Engineer: The target is the 5'-nucleotidase SurE from Psychromonas ingrahamii.

Target sequence: MTLLISNDDGVYAPGLNALYHALKDLADVKVVAPDRNHSGASNALTLENPLRLQYLDNGFIAVSGTPTDCVHLALNKICITVPKLVVSGINHGANMGDDVLYSGTVAAAMEGRFLGLPAIAISLAGQTHFESAAFYAKQLVGKLLASPLSTDQVLNVNVPDLPLAQIKGIKITRLGKRHKAEMIEKSVDPRGKEIFWVGPPGKIAEAGDGTDFHAIENGYVSITPLKIDLTATEQLSDLTKWLDK

Starting minibinder: GFKLYATFSPRSAHKEVAQELKDQGDKIKLFVVKNEDGEVIEYVLDVADPDADDGFSFLDPSEYPDSDTIEEIDF

Predicted complex (target, then binder):
């Protein structure tokens, strides 16, 4: 039984290493990750140029591509045994609300959507307590291996940046919402070249009870089941009626 | 198909990976890169694109110092 691990932060990221060490005792683990941080690259596949792989001494494989490229390549060329599950993470920083649309962590997990178990994207809502996120990653993966779940979803997991003893438990959540993002900012790098900063994400607009934002704010791990089929099936009839007016 | 080019640290299982790709039906070349002291720096695997006319061309010797040697090896 093989697990495939990837991430958004790159092959050298401490969150990836923490995830590997948490899962390596549950099953055989293959780690295939970007050679650099591709934050902000969500669903892109590299179509026109070759992918470059580097087989590292620790057994990790670095890829010159997006997180989606890593998982796609791993599933089609690297893994001799088809992985049972894709686990993407542990991301430094949360992926909640509308941010999910732009998350390389989620995109890597989504690439594993056709496997025998739901793919998992795991993020730490901070940069310190990766051990807490790794603990919950191990518990969730262990549970999926022992008690299979429907494969028509991807589990988006966010863990509060707290010591394990301070985490209150797990909540099943829906995505919250953010206000519109701030404007793009222009500056120069240390060499005098023009650069542009995308402003921070907008402030939280909807963080009521039941949302991913609310769970994290109150010290709970958030698990949000994400649909794979994006069709708004309930709107097909209304859209037809609107078009025929 | 994939357009694929792989490098391996000296301690990796480069011949095993090369054989696995060959068993999948890929056309591959395997190279060793050594420094001027004869020490292995890395191994390089170049996989032909089955959809491309020339197939191979992803190894770029100019990415290495002139003092390094690059040699195709059997596996």
């Amino acid at each position: 039984m093989t697990l495939l691990i990837s991430n958004d932060d790159g092959v050298y990221a401490p969150g990836l290493n923490a995830l590997y060490h948490a899962l390596k005792d549950l099953a055989d683990v293959k780690v295939v990750a970007p050679d650099r941080n591709h934050s902000g690259a969500s669903n892109a596949l590299t179509l026109e140029n070759p992918l470059r792989l580097q087989y590292l001494d620790n057994g990790f494989i670095a890829v010159s591509g997006t997180p989606t490229d890593c998982v796609h390549l791993a599933l089609n060329k690297i893994c001799i045994t088809v992985p049972k599950l894709v686990v993407s993470g542990i991301n430094h920083g949360a992926n909640m609300g509308d941010d999910v649309l732009y998350s390389g962590t989620v995109a890597a997990a989504m690439e594993g959507r056709f496997l025998g178990l739901p793919a998992i994207a795991i993020s730490l809502a901070g940069q310190t307590h990766f051990e807490s996120a790794a603990f919950y990653a191990k518990q969730l993966v262990g549970k999926l291996l022992a008690s299979p779940l429907s494969t028509d979803q991807v589990l988006n997991v966010n863990v509060p940046d707290l010591p394990l003893a301070q985490i209150k438990g797990i909540k099943i959540t829906r995505l919250g919402k953010r206000h519109k993002a701030e404007m793009i900012e222009k500056s120069v790098d240390p060499r005098g070249k023009e650069i542009f900063w995308v402003g921070p994400p907008g402030k939280i607009a909807e963080a009521g009870d039941g949302t991913d934002f609310h769970a994290i704010e109150n010290g709970y791990v958030s698990i949000t089941p994400l649909k794979i089929d994006l069709t708004a099936t309930e709107q097909l009839s209304d859209l037809t009626k609107w078009l025929d007016k | 198909g994939f357009k694929l080019y792989a490098t391996f640290s000296p301690r990796s299982a480069h011949k095993e990976v090369a054989q696995e790709l060959k068993d999948q039906g890929d056309k591959i070349k395997l190279f060793v890169v050594k420094n001027e002291d004869g020490e292995v720096i890395e191994y390089v695997l170049d996989v032909a694109d089955p959809d491309a006319d020339d197939g191979f061309s992803f190894l770029d010797p100019s990415e290495y110092p002139d003092s390094d040697t690059i040699e195709e090896i059997d596996f």

Analyst: All structures and binding effects here are computed, not measured.

Engineer: What happens with phenylalanine in place of Leu21, in the binder's first helix?

Analyst: The starting design has no reliable docking position, so Leu21 has no assignable contacts. Predicted affinity is higher, and this variant becomes the incumbent, the design that further swaps build on. Phe21 grazes target Tyr55 and Lys77; its larger ring may help settle the helix against them.

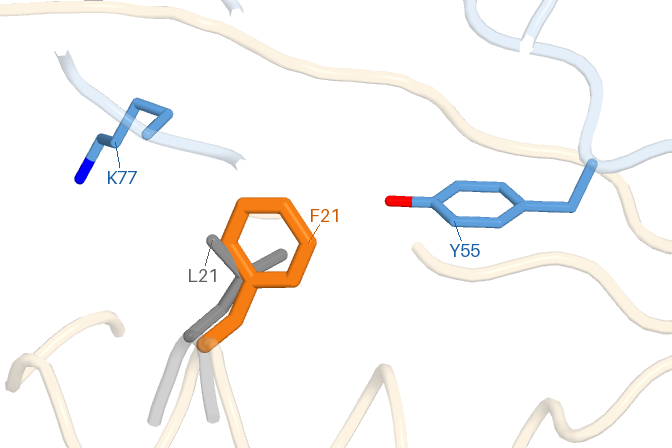
Phenylalanine (orange) in place of Leu21 (gray), with target Tyr55 and Lys77 (blue). Each close-up shows one of several predicted models, with close polar atoms joined by dashes; some don't hold up in repeat predictions, and the text doesn't count them.

Engineer: And glutamine in place of Tyr5, in the first strand?

Analyst: Tyr5 rests on target Arg52 and pairs its backbone with Leu53. The variant outperforms in silico and is kept. Gln5 retains that pairing, extends it to target Leu51, touches Pro50 and hydrogen-bonds to Arg52, although binder Phe2 leaves target His72 and Asn76. A slimmer polar side chain probably lets the strands pair more fully.

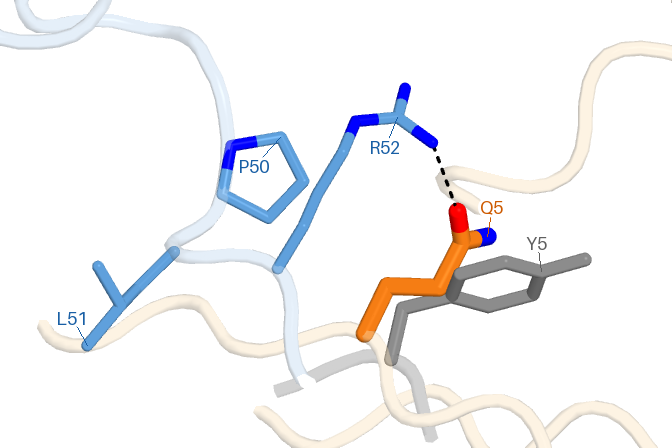
Glutamine in place of Tyr5, with target Pro50, Leu51 and Arg52.

Engineer: What about tyrosine in place of Gln24, in the first helix?

Analyst: Gln24 hydrogen-bonds to the backbone of target Lys77. This variant is predicted to bind far worse, so the incumbent stays. Tyr24 lies against Lys77 and bonds to the backbone of target Cys79 instead. Despite contacts gained elsewhere, binder Ser9 loses its hydrogen bond to target Asp57, suggesting that the bulky ring shifts the binder.

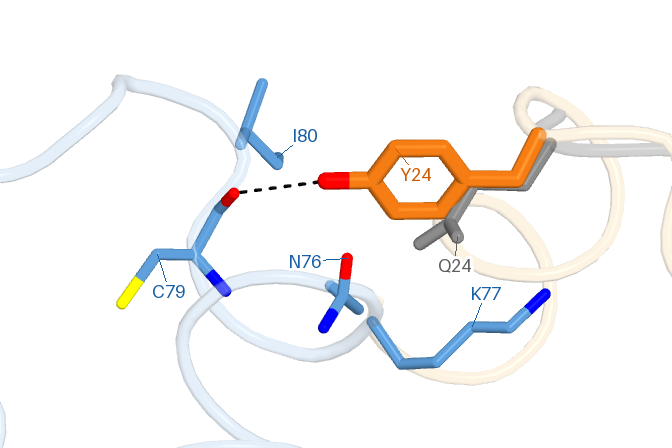
Tyrosine in place of Gln24, with target Asn76, Lys77, Cys79 and Ile80.

Engineer: How does asparagine in place of Arg11 fare?

Analyst: Arg11, in a loop, only brushes target Asp57. The swap is predicted to be advantageous and carries forward. Asn11 has no lasting contact with the target, so contacts don't explain the gain.

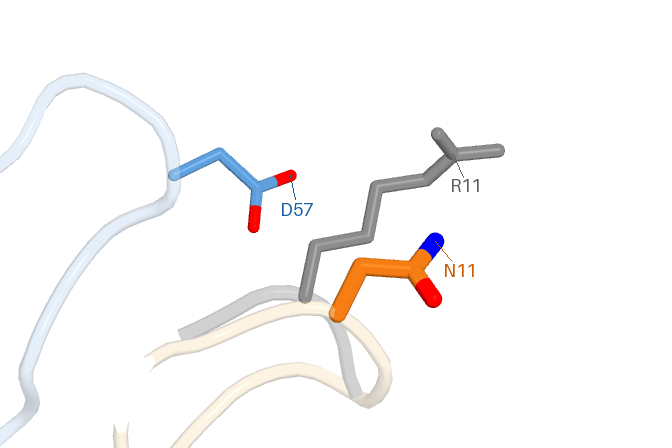
Asparagine in place of Arg11, with target Asp57.

Engineer: Back on the first strand, isoleucine in place of Leu4?

Analyst: Leu4 sits against target Leu53. Predicted affinity is about the same, and leucine stays. Ile4 additionally reaches target Leu73 and Lys77, while binder Gln5 loses its contacts with target Pro50 and Arg52. Gains and losses may cancel.

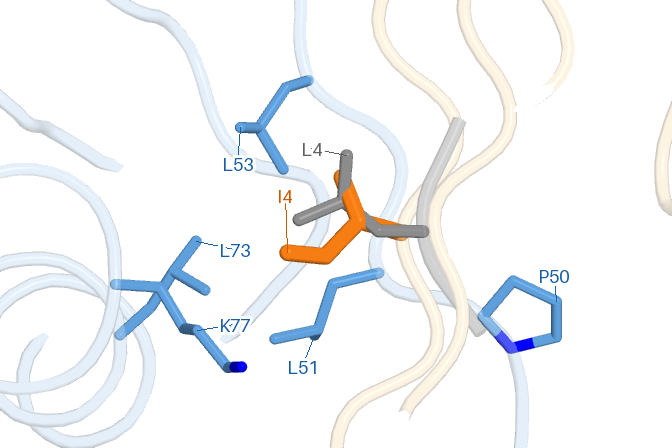
Isoleucine in place of Leu4, with target Leu53, Leu73 and Lys77.

Engineer: What does serine in place of Phe21 do?

Analyst: The helix's Phe21 lightly touches target Tyr55 and Lys77. The swap is expected to hurt badly and is dropped. Ser21 makes no stable target contact, and hydrogen bonds vanish between binder Gln5 and target Arg52, and between binder Gln24 and target Lys77. Since phenylalanine also beats leucine, a large hydrophobic ring here probably braces the surrounding interface.

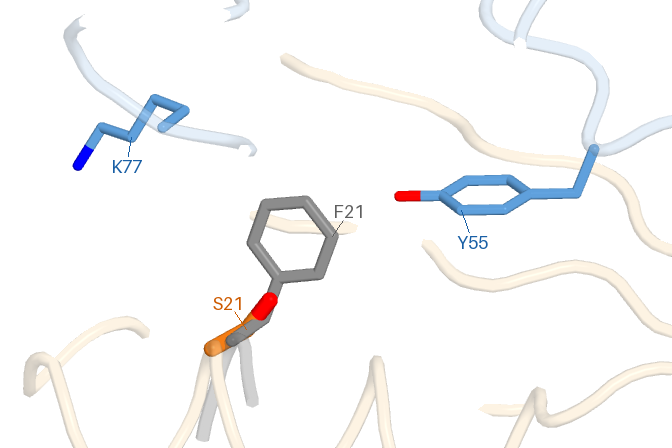
Serine in place of Phe21, with target Tyr55 and Lys77.

Engineer: And methionine in place of Phe58?

Analyst: Phe58 reaches from a loop onto target Pro50. The variant underperforms in silico, so phenylalanine remains. Met58 still meets Pro50, but binder Lys3 and Gln5 no longer do, and Lys3 loses its backbone bond to target Leu51. The rigid ring may support this end of the strand better than a flexible chain.

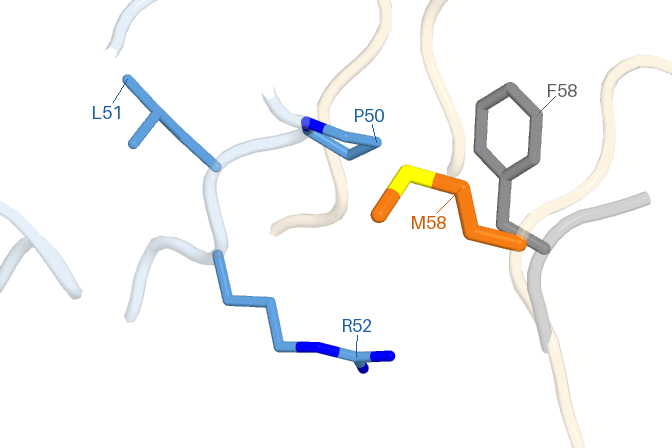
Methionine in place of Phe58, with target Pro50, Leu51 and Arg52.

Engineer: How about methionine in place of Val17, in the first helix?

Analyst: Val17 leans on target Tyr55. Predicted affinity is much lower, and the incumbent stands. Met17 still touches Tyr55, while binder Gln5 loses target Pro50 and Arg52. The tolerated Ile4 variant shares those losses, so they hardly explain the drop. Perhaps the longer side chain crowds a space suited to valine.

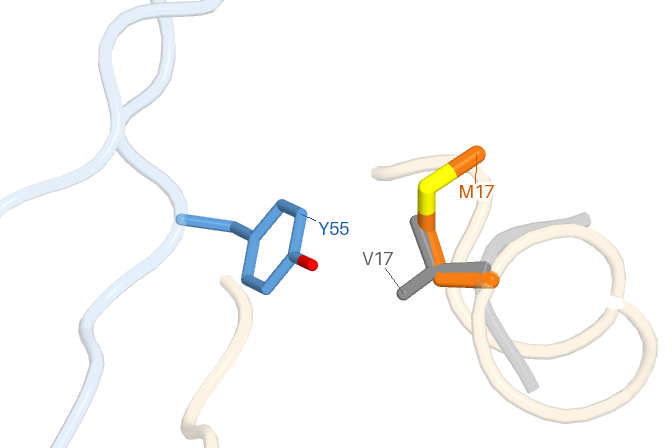
Methionine in place of Val17, with target Tyr55.

Engineer: What comes of valine in place of Phe8?

Analyst: Phe8, in the first strand, also contacts target Tyr55. This variant is predicted to bind better and becomes the incumbent. Val8 keeps the contact, binder Ser9 now pairs its backbone with Tyr55 and rests on target Asp57, and binder Asn11 hydrogen-bonds to Asp57. Compact valine favors strand geometry, which likely lets the pairing run further.

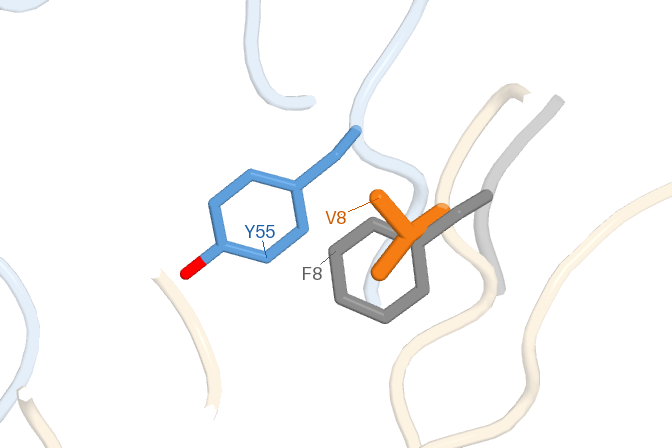
Valine in place of Phe8, with target Tyr55.

Engineer: And isoleucine in place of Ser57?

Analyst: This binder loop residue has no persistent target contact. The swap is predicted to be tolerated, without a gain, so serine stays. Ile57 doesn't engage the target either, which probably explains the indifference despite some shifted contacts elsewhere.

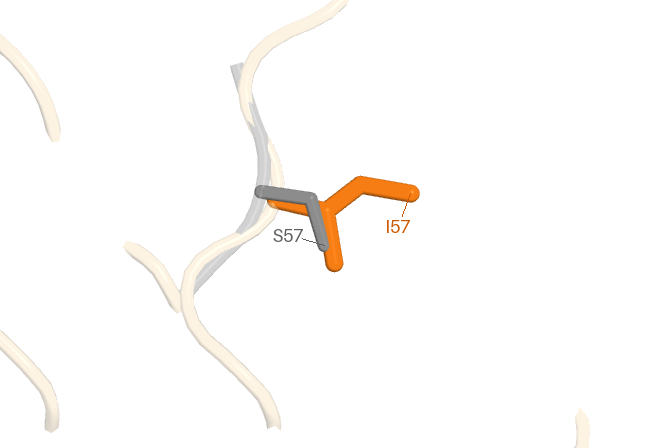
Isoleucine in place of Ser57, with no target residue near enough to show.

Engineer: What about phenylalanine in place of Glu20?

Analyst: Glu20, in the first helix, lies against target Ile80. The variant underperforms severely in silico and is set aside. It has no dependable docking position, so new contacts can't be read. Glutamate may suit a partly exposed site, touching isoleucine with its carbon chain while its charge stays in water.

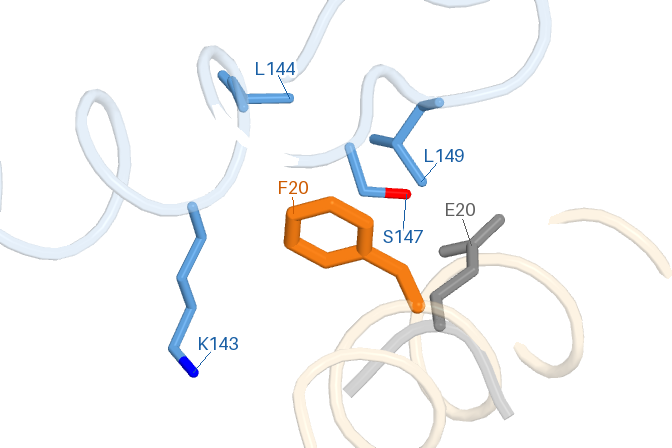
Phenylalanine in place of Glu20, with the old binder overlaid on the new pose and target Lys143, Leu144, Ser147 and Leu149 shown.

Engineer: How does histidine in place of Thr7 compare?

Analyst: Thr7, in the first strand, pairs its backbone with target Leu53 and Tyr55. Predicted affinity is essentially unchanged, and threonine is retained. His7 makes the same bonds, so this position seems to contribute mainly through its backbone.

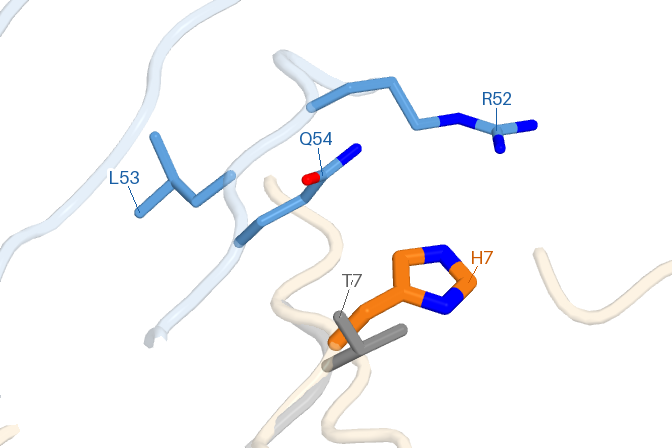
Histidine in place of Thr7, with target Arg52, Leu53 and Gln54.

Engineer: On that same strand, arginine in place of Lys3?

Analyst: Lys3 touches target Pro50 and pairs its backbone with Leu51. The swap is expected to hurt slightly and isn't kept. Arg3 stays on Pro50 and hydrogen-bonds to the backbone of target Glu48, but its Leu51 pairing goes, and binder Gln5 and Phe58 leave Pro50. Reaching Glu48 may tug the strand out of position.

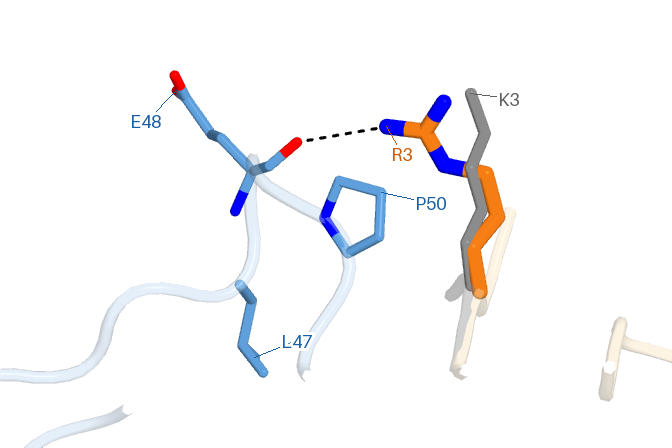
Arginine in place of Lys3, with target Leu47, Glu48 and Pro50.

Engineer: And tryptophan in place of Phe2?

Analyst: Phe2, just before the strand, rests against target Lys77. This swap is predicted to be damaging, so the incumbent holds. Trp2 keeps Lys77 and adds target Asn49, but binder Lys3 and Gln5 lose target Pro50, and Lys3 unpairs from target Leu51. The larger ring plausibly pries the strand's beginning away.

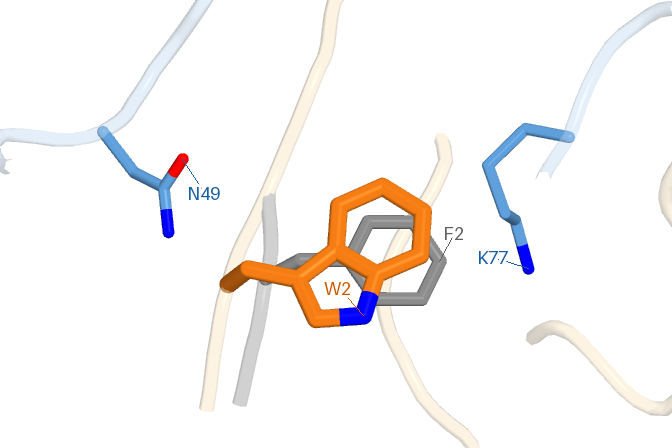
Tryptophan in place of Phe2, with target Asn49 and Lys77.

Engineer: Which design is best overall?

Analyst: The one carrying Phe21, Gln5, Asn11 and Val8. It is predicted to bind far better than the start, with a confidently modelled interface.

Its sequence: GFKLQATVSPNSAHKEVAQEFKDQGDKIKLFVVKNEDGEVIEYVLDVADPDADDGFSFLDPSEYPDSDTIEEIDF

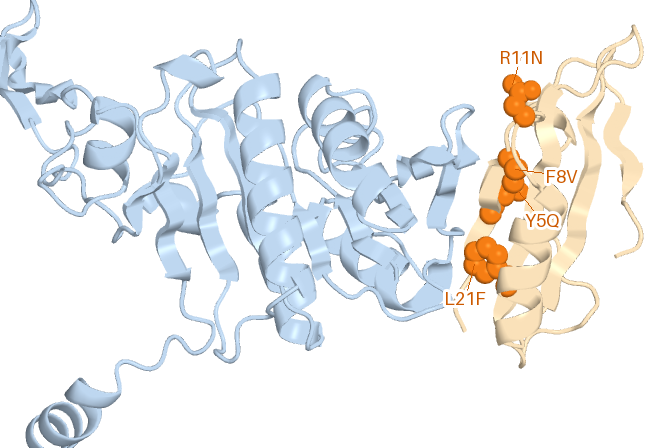
The final complex, with the target pale blue, the binder pale orange and side chains that differ from the start as orange spheres.

Engineer: So what does this target want from a binder?

Analyst: The predictions favor a strand whose backbone, from binder Lys3 to Ser9, pairs with target Leu51, Leu53 and Tyr55. Glutamine at binder position 5 and valine at 8 suit it better than the aromatics they replace, while position 4 accepts leucine or isoleucine, and 7 threonine or histidine.

Around target Tyr55, they favor compact Val17 and aromatic Phe21 on the binder's helix. Binder Phe58 covers target Pro50, Glu20 lies against target Ile80, and Phe2 and Gln24 engage target Lys77. Polar contacts complete the modelled interface: binder Ser9 and Asn11 hydrogen-bond to target Asp57, while binder Asp26 and Glu63 form salt bridges with target Lys77 and Arg52, respectively.

The largest predicted penalties come from added bulk at binder positions 17, 20 and 24, and from serine at 21. Swaps that loosen the strand near target Pro50 and Leu51 are also disfavored, even when they add contacts elsewhere.